Side-chain replacements in a minibinder against NAD kinase

An arginine on a loop, ringed by acidic binder side chains, marked one end of the site on the target, NAD kinase from Nonomuraea. The binder was a helical protein of 84 residues. All structures, and all judgments of whether binding rose, fell or held, were computed rather than measured.

Target: MGMVGTVGLVLHPRRDSEEAIKDILRWADGRRVTVLGLPEEVGRIDCSAVAVDADALVERSDLLVSLGGDGTMLRTMRLIAGRRTPVLGVNLGRLGFLAEIDVRDLPATLSAIDSHAYAVEPRMAVRAKLGEEEVTAFNDIALARIPGEGLAAISVTPAGDPFVRYAADAVIVATSTGSTAYSFSAGGPIVSPRVEAVLVVPAAAHSVFNRALVLPADEEVTLEVLPSSGRVAVEVDGAVHAHLCPGDQVSIVAVPGAANVVRVGSTFYERARRKLGVEGSTAAG

Starting binder: MSEELEKLAEAMFKLAEIVEDLAYEVPDGEYYFEVMLNFYKDQFRGSAEHFQETGDEKLFLNYVKYYLTKFIENIREYLERKSQ

Computed backbone of the complex, before any changes:
Amino acid sequence: MGMVGTVGLVLHPRRDSEEAIKDILRWADGRRVTVLGLPEEVGRIDCSAVAVDADALVERSDLLVSLGGDGTMLRTMRLIAGRRTPVLGVNLGRLGFLAEIDVRDLPATLSAIDSHAYAVEPRMAVRAKLGEEEVTAFNDIALARIPGEGLAAISVTPAGDPFVRYAADAVIVATSTGSTAYSFSAGGPIVSPRVEAVLVVPAAAHSVFNRALVLPADEEVTLEVLPSSGRVAVEVDGAVHAHLCPGDQVSIVAVPGAANVVRVGSTFYERARRKLGVEGSTAAG
Amino acid sequence: MSEELEKLAEAMFKLAEIVEDLAYEVPDGEYYFEVMLNFYKDQFRGSAEHFQETGDEKLFLNYVKYYLTKFIENIREYLERKSQ
């Protein structure tokens, strides 16, 4: 008997994944594997996947399969965060940094996973406490200026040792995975997902010091909203979650191994080369 | 009043969906544009979600005004580069 008894699906809200789901169901039927999905997602598609709520999906699945793009994969990782259940990113025609596998390879990939012939790549998250609530991000947590209230003026204290003050549109605390997201657009470095590091990247910095920091993943980073700052938004994987006032602080820690991503044939550098379009940049003249 | 802003929030969710779909269709080699689209999609969706949770009308209007303006500016700049 294989390793996988139950496969949970997480679908793109609007992309057609019917053929991929049919391939999964065909694979599963031949192996007596149960296929679960969320009601609002599998209900859109007339299929035999069993609709369950998010708690049941997470608790019952031996494997989560994301059908979509990197956004769908990110949502899948947040859903399973803190559990060992592997997650597989399947694209629907557009290669992603996380949605690595082409739907045409899906049955073979599922069989490899079922026979333990695969590897996982642990992905870190960053976590912050906001009052009584904890927030977790797989790309980044950012303190961003609020329109009309001036710049974000943020003091950064790694490992309890005050280091730098930024005046910027935002200060981004990113994971290695997040190095290709907001941090990337802000001029931060691309970081291999195998590197356990936290990036601190100012977006559109107006301060004298405008360089990013790369910090060990085992250090706590405290961000303080300085008295000279306007209020700031706390953005968690791009979504506004809360607001902080001058004098408020947030401490951010890395969470190693927060999700286990199935690693498939393409390397991170191969995917980055394709998405960035640098393949032609090596051509002579 | 607040009914009008609820409709604006729903329009921002729709806009986020449109922008998300555009980002998905960005060809390989245009990743800077894809990232930019996803950033604004997140701002449009996130500000609308926050408004629905808190009811902060003034903050929501500030986000909409600012991010729509910046989005248009960035689209224009991208298109100008492509026309060269």

That arginine, target R14, faced binder helix 1 together with R15 and R94. Helix 2 ran from target F97 and F184 to V240, and helix 3 lay against target P147. Each step modified the running best, initially the starting binder, and replacements were kept only where stated.

Step 1. Carrying E17->L and Y67->W, the binder was predicted to attach less firmly. L17 in helix 1 still lay against target R14 but no longer offered an opposite charge, while W67 in helix 3 lost a marginal contact with target E235. The hydrogen bond from binder Q43 to E235 also disappeared, which may have contributed.

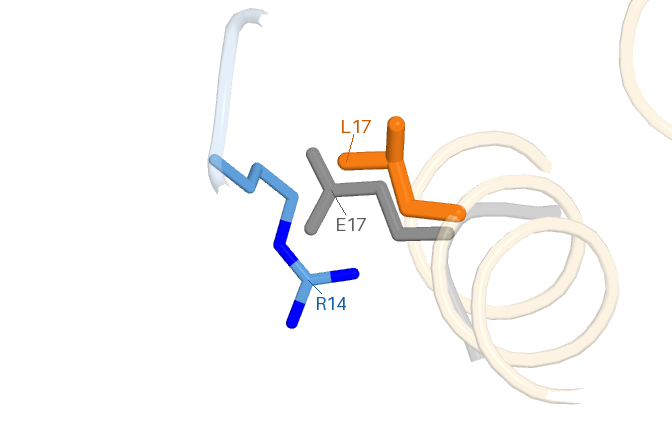
E17->L beside target R14, with the old side chain in gray, the new one in orange and the target in blue. Only one of the repeated predictions is pictured each time, with dashes for its possible hydrogen bonds; the description keeps to bonds found in a majority of the models.

Step 2. With Y24->R and L59->I in place, the modelled binder fell far short of the running best. Y24 had rested on target R15 and R94 and hydrogen-bonded to the L92 backbone. Arginine lost that bond and put positive charge near R14 and R15, a likely source of repulsion. Binder E25 lost its salt bridges, and I59 lacked the leucine's contact with target H243.

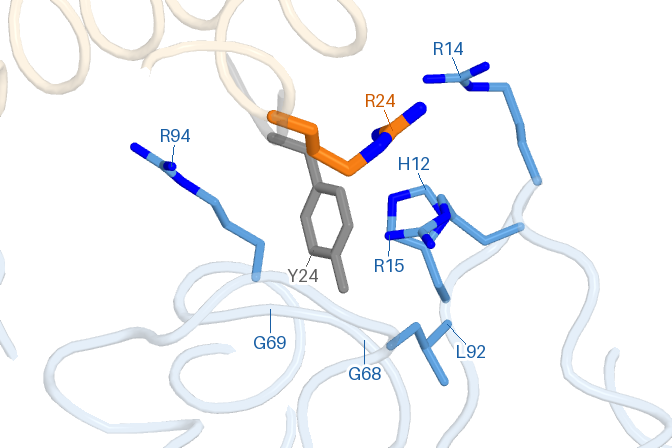
Y24->R among target R14, R15, L92 and R94.

Step 3. E17->Q and D21->M appeared to impair predicted binding. Q17 stayed against target R14, but M21 exchanged a salt bridge with R14 and a backbone hydrogen bond to R15 for simple contact with R15. Removing two acids probably suited this basic loop poorly.

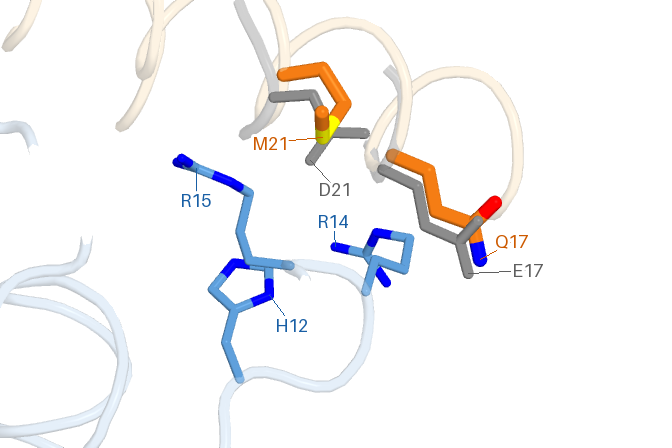
D21->M and E17->Q near target H12, R14 and R15.

Step 4. Introducing D28->W and G46->S gave tighter computed binding, and both were carried forward. In the binder's loop, W28 lay against target R94, L95 and K275, whereas aspartate had met R274. In helix 2, where glycine had only grazed the target, S46 contacted A239 and hydrogen-bonded to the V240 backbone. Either could have supplied the gain, which came despite the loss of binder E25's salt bridges.

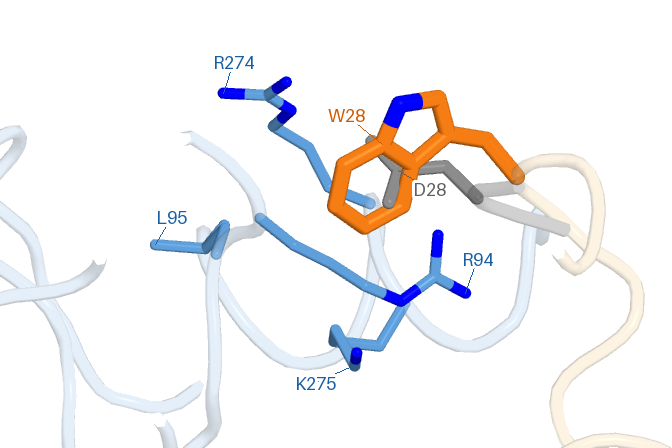
D28->W with target R94, L95, R274 and K275.

Step 5. Bearing V35->F and Y63->S, the binder was expected to attach far less firmly, and it could not be placed reliably on the target. V35 had sat against target A181, where a phenyl ring may not fit. Y63 had covered target P147 and hydrogen-bonded to H243, a span probably beyond serine.

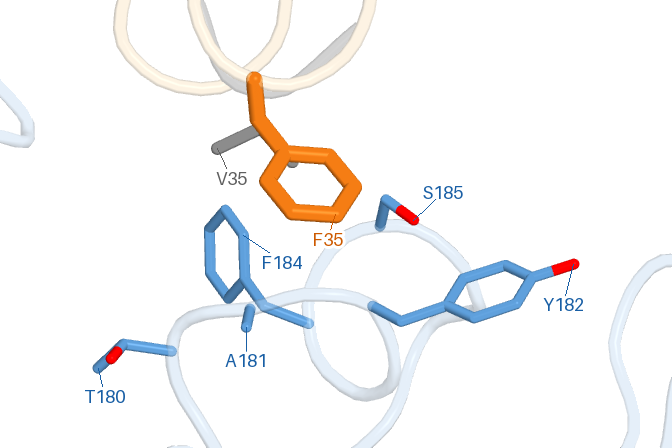
V35->F near target A181, Y182 and F184.

Step 6. With E30->L, E34->Q, Y63->I and Y66->F, the binder was predicted to underperform the running best severely, and no dependable complex emerged. E30 had been peripheral, but E34 had formed salt bridges with target R94 and K275, and both tyrosines had rested on target P147. Lost charge or altered packing could have been responsible.

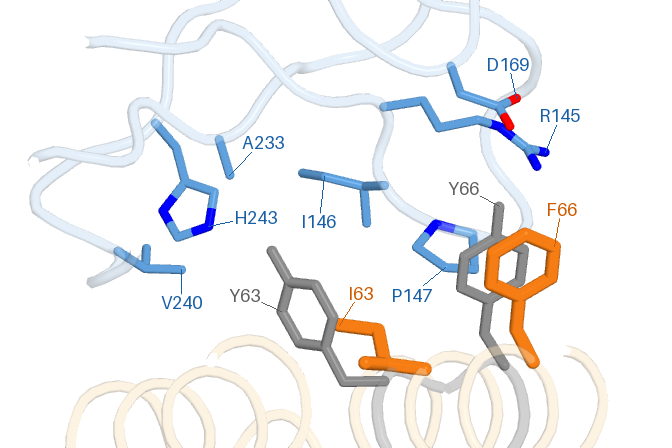
Y63->I and Y66->F around target R145, P147 and H243.

Step 7. G29->T and L59->R greatly impaired computed binding and left the binder's position uncertain. G29 had lightly touched target residues 274 to 277, and L59 had brushed target I146 and H243. Such faint contacts explained little, although a branched threonine might distort a loop shaped around glycine.

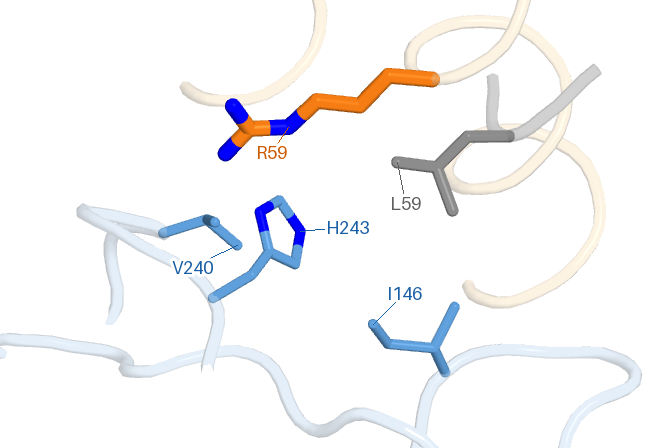
L59->R near target I146, V240 and H243.

Step 8. When V26->A and Y66->M were introduced, predicted binding loosened. A26 kept the backbone hydrogen bond to target R94, and M66 still met target P147, though perhaps less snugly than a flat ring. Binder W28 lost contact with target K275, while binder K70 gained a salt bridge with target D169, leaving the cause unclear.

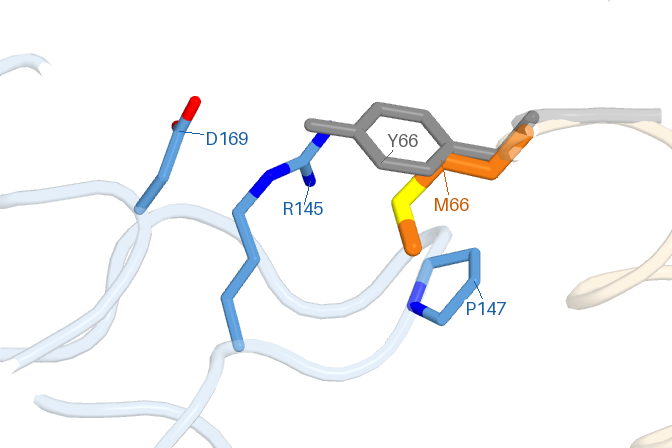
Y66->M with target R145, P147 and D169.

Step 9. Carrying E17->P and F39->G, the modelled binder held the target less firmly. P17 preserved the contacts with target R14, but G39 lost the ring that had rested on target Y182. Proline and glycine also tend to destabilize helices, which may have added to the cost.

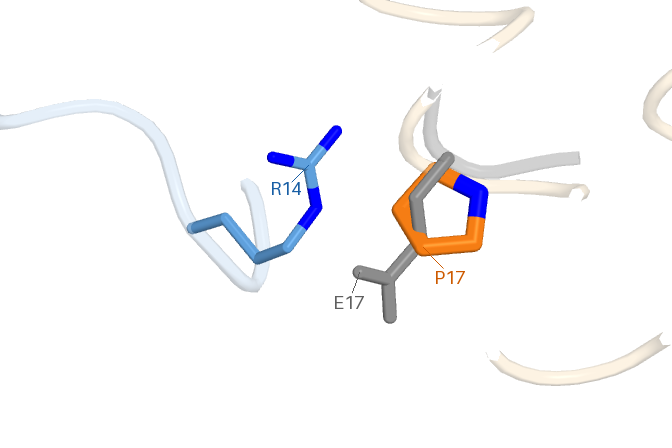
E17->P beside target R14.

Step 10. With E17->N and H50->W in place, the binder was predicted to outbind the running best, and it took over that role. N17 added a hydrogen bond to target R14. W50 kept the histidine's contacts with target V240 and H243 and extended its larger ring to H241. Either could have helped, even as binder Y63 lost its hydrogen bond to H243.

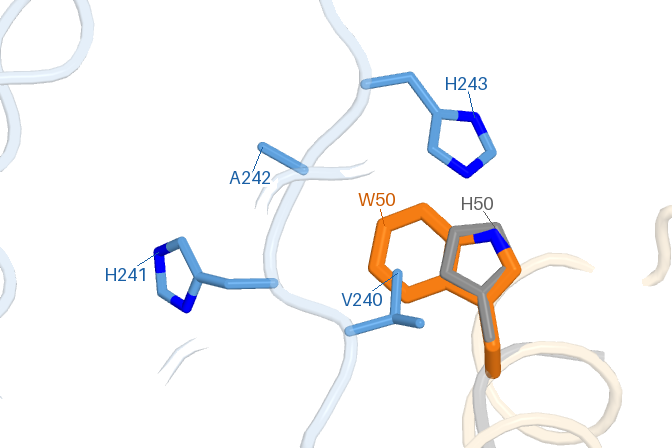
H50->W along target V240, H241, A242 and H243.

Step 11. N17->E, E20->K, D21->Y and N62->L sharply weakened predicted binding, yielding no trustworthy arrangement of the complex. E20 and D21 had formed salt bridges with target R14, and D21 with R15 too, whereas N62 had only skimmed target P147. Reversing one charge and removing the other seemed the likeliest cause, despite the restored acid at position 17.

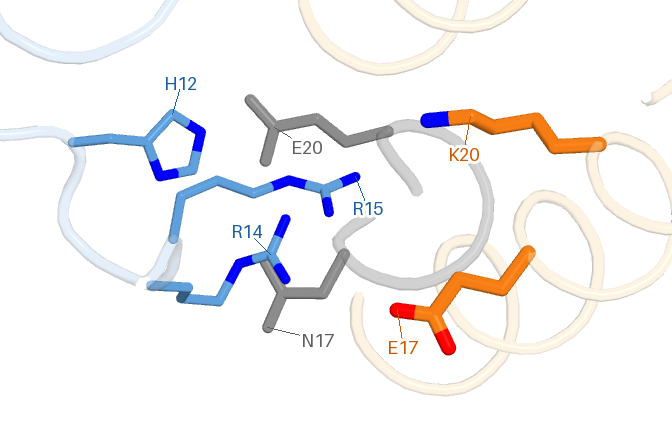
E20->K and N17->E near target H12, R14 and R15, with the variant overlaid on the earlier design's pose.

Step 12. Introducing Y24->E and Y63->R left computed binding about steady, and neither was kept. E24 gave up the bond to the target L92 backbone but formed a salt bridge with R15 and a hydrogen bond to H12. R63 still lay on target P147. Binder D21 and E20 lost their own bonds to R15 and H12, respectively, so gains and losses may have cancelled.

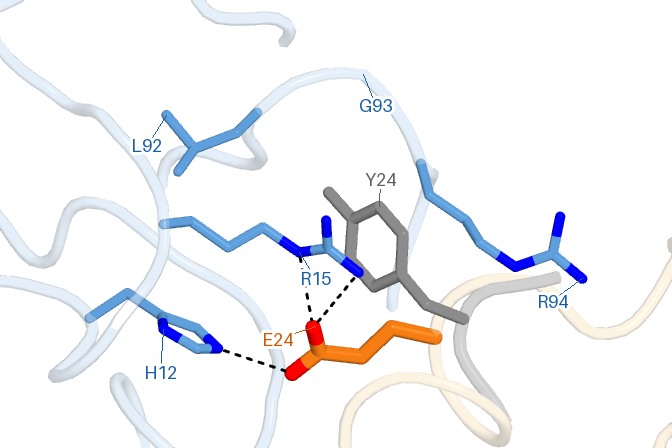
Y24->E among target H12, R15, L92 and R94.

Step 13. Bearing Y24->H and E30->D, the binder was expected to attach about as firmly as before. H24 kept a ring against target R15 and R94 without bonding to L92, suggesting that this bond was dispensable. D30, like the glutamate, scarcely reached target K275.

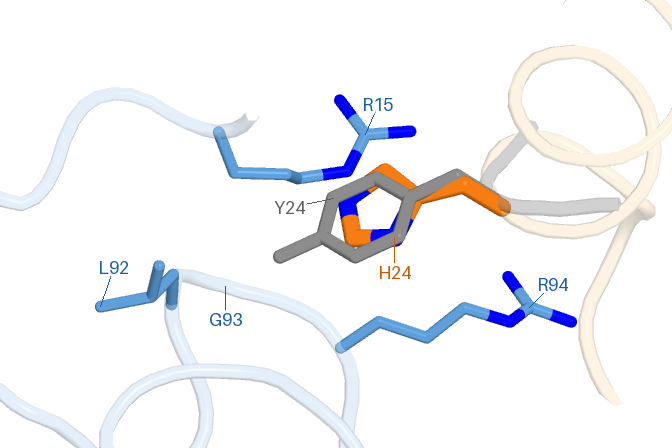
Y24->H with target R15, L92 and R94.

Step 14. With V19->A, W28->D, Y31->F and D42->N, the modelled binder outbound the running best, and all four were carried forward. The restored D28 left the tryptophan's contacts for a salt bridge with target R274. F31 lost a hydrogen bond to the target T180 backbone but nestled against that residue, still among F97, F184, K275 and L276. N42 stayed on target G238, and position 19 remained without stable contact. The charge pair or the fit in this largely nonpolar pocket may have helped, but neither was tested alone.

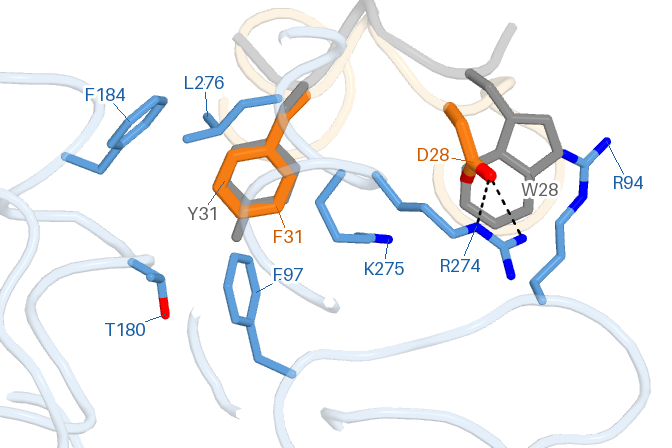
Y31->F and W28->D with target F97, T180, F184, R274 and K275.

Step 15. Y24->W and E34->T had little net effect on predicted binding. W24 kept the tyrosine's contacts with target R15 and R94 and spread onto G68 and L92, without the hydrogen bond to L92. T34 lost the salt bridge with target K275, a loss that the broader ring possibly offset.

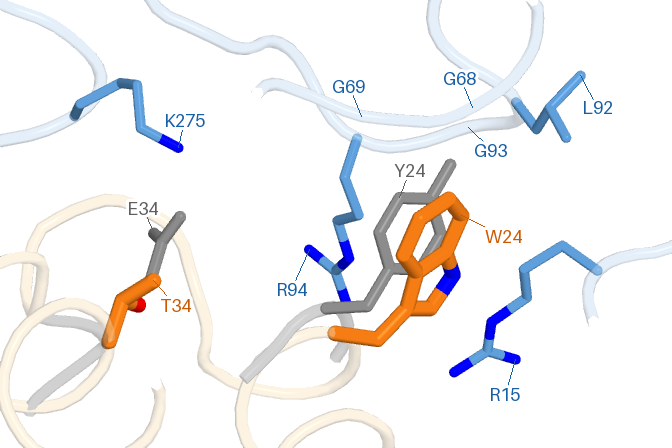
Y24->W and E34->T with target R15, G68, L92, R94 and K275.

Step 16. When E25->Q, F31->R, F39->Y and Q43->M were introduced, computed binding stayed about level. Q25 lost the salt bridge with target R94. R31 remained in the pocket and bonded to the target T180 backbone, but brought positive charge near K275. Y39, still on target Y182, took over hydrogen bonding to E235 from binder position 43, where methionine now lay against E235 and V240. These exchanges may have balanced.

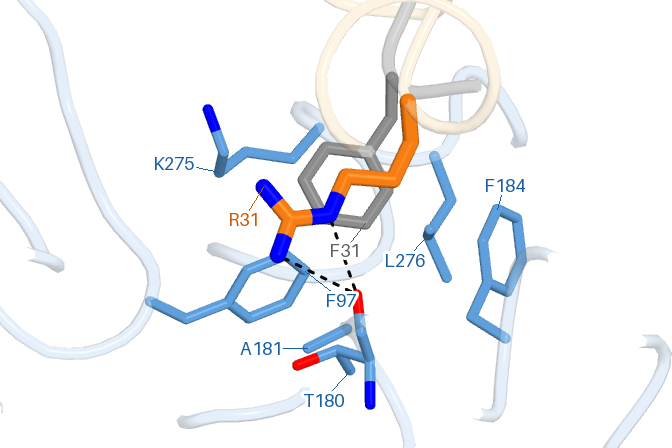
F31->R among target F97, T180, F184, K275 and L276.

Step 17. Carrying E20->D, P27->E, Q43->L and L59->Y, the binder was predicted to attach less firmly. D20 kept the salt bridge with target R14 and added hydrogen bonds to H12 and R15. E27 remained peripheral, and Y59 made fuller contact with target I146 and H243. L43, however, lost the hydrogen bond to target E235 with no substitute, which may have outweighed those gains.

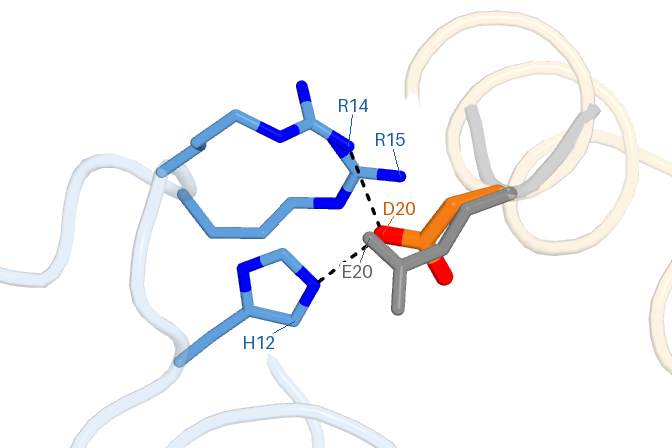
E20->D near target H12, R14 and R15.

The best design overall came from step 14. It differed from the start by E17->N, V19->A, Y31->F, D42->N, G46->S and H50->W, and was predicted to bind far better, with a confidently modelled interface.

Final binder: MSEELEKLAEAMFKLANIAEDLAYEVPDGEFYFEVMLNFYKNQFRSSAEWFQETGDEKLFLNYVKYYLTKFIENIREYLERKSQ

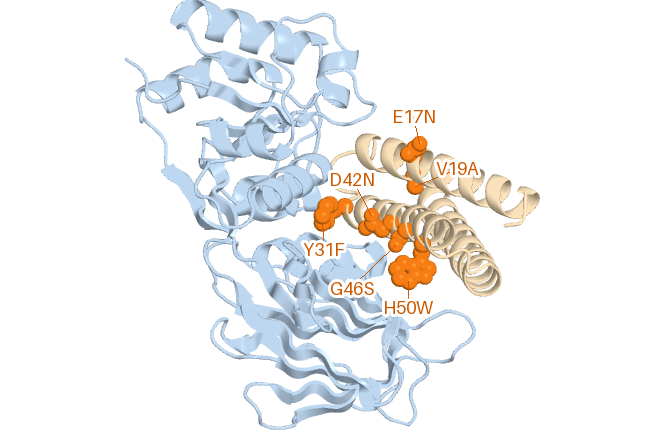
The final complex, with the target in pale blue, the binder in pale orange and side chains that differ from the start as orange spheres.

Because replacements always came in groups, preferences at single positions remained inferences. Against the target's basic residues, the predictions favored acids at binder positions 20 and 21 for R14 and R15, and an aspartate at 28 for R274. Asparagine at 17 also suited R14. The acids at 25 and 34 paired with target R94 and K275 but could be lost when other contacts were gained. Position 24 accepted an aromatic ring or glutamate.

Along helices 2 and 3, the predictions favored phenylalanine at 31 in the target F97 and F184 pocket, a compact valine at 35, and a ring at 39 against target Y182. They also favored a hydrogen-bond donor for target E235 at 43 or 39, serine at 46 and tryptophan at 50 along the target V240 strand, and tyrosines at 63 and 66 over target P147, with arginine tolerated at 63. They argued against positive charge at 20 or 24, loss of the acid at 21, bulk at 35, shorter side chains at 63, and proline at 17 or glycine at 39. Every variant that replaced binder G29 or L59 was also predicted to bind more weakly.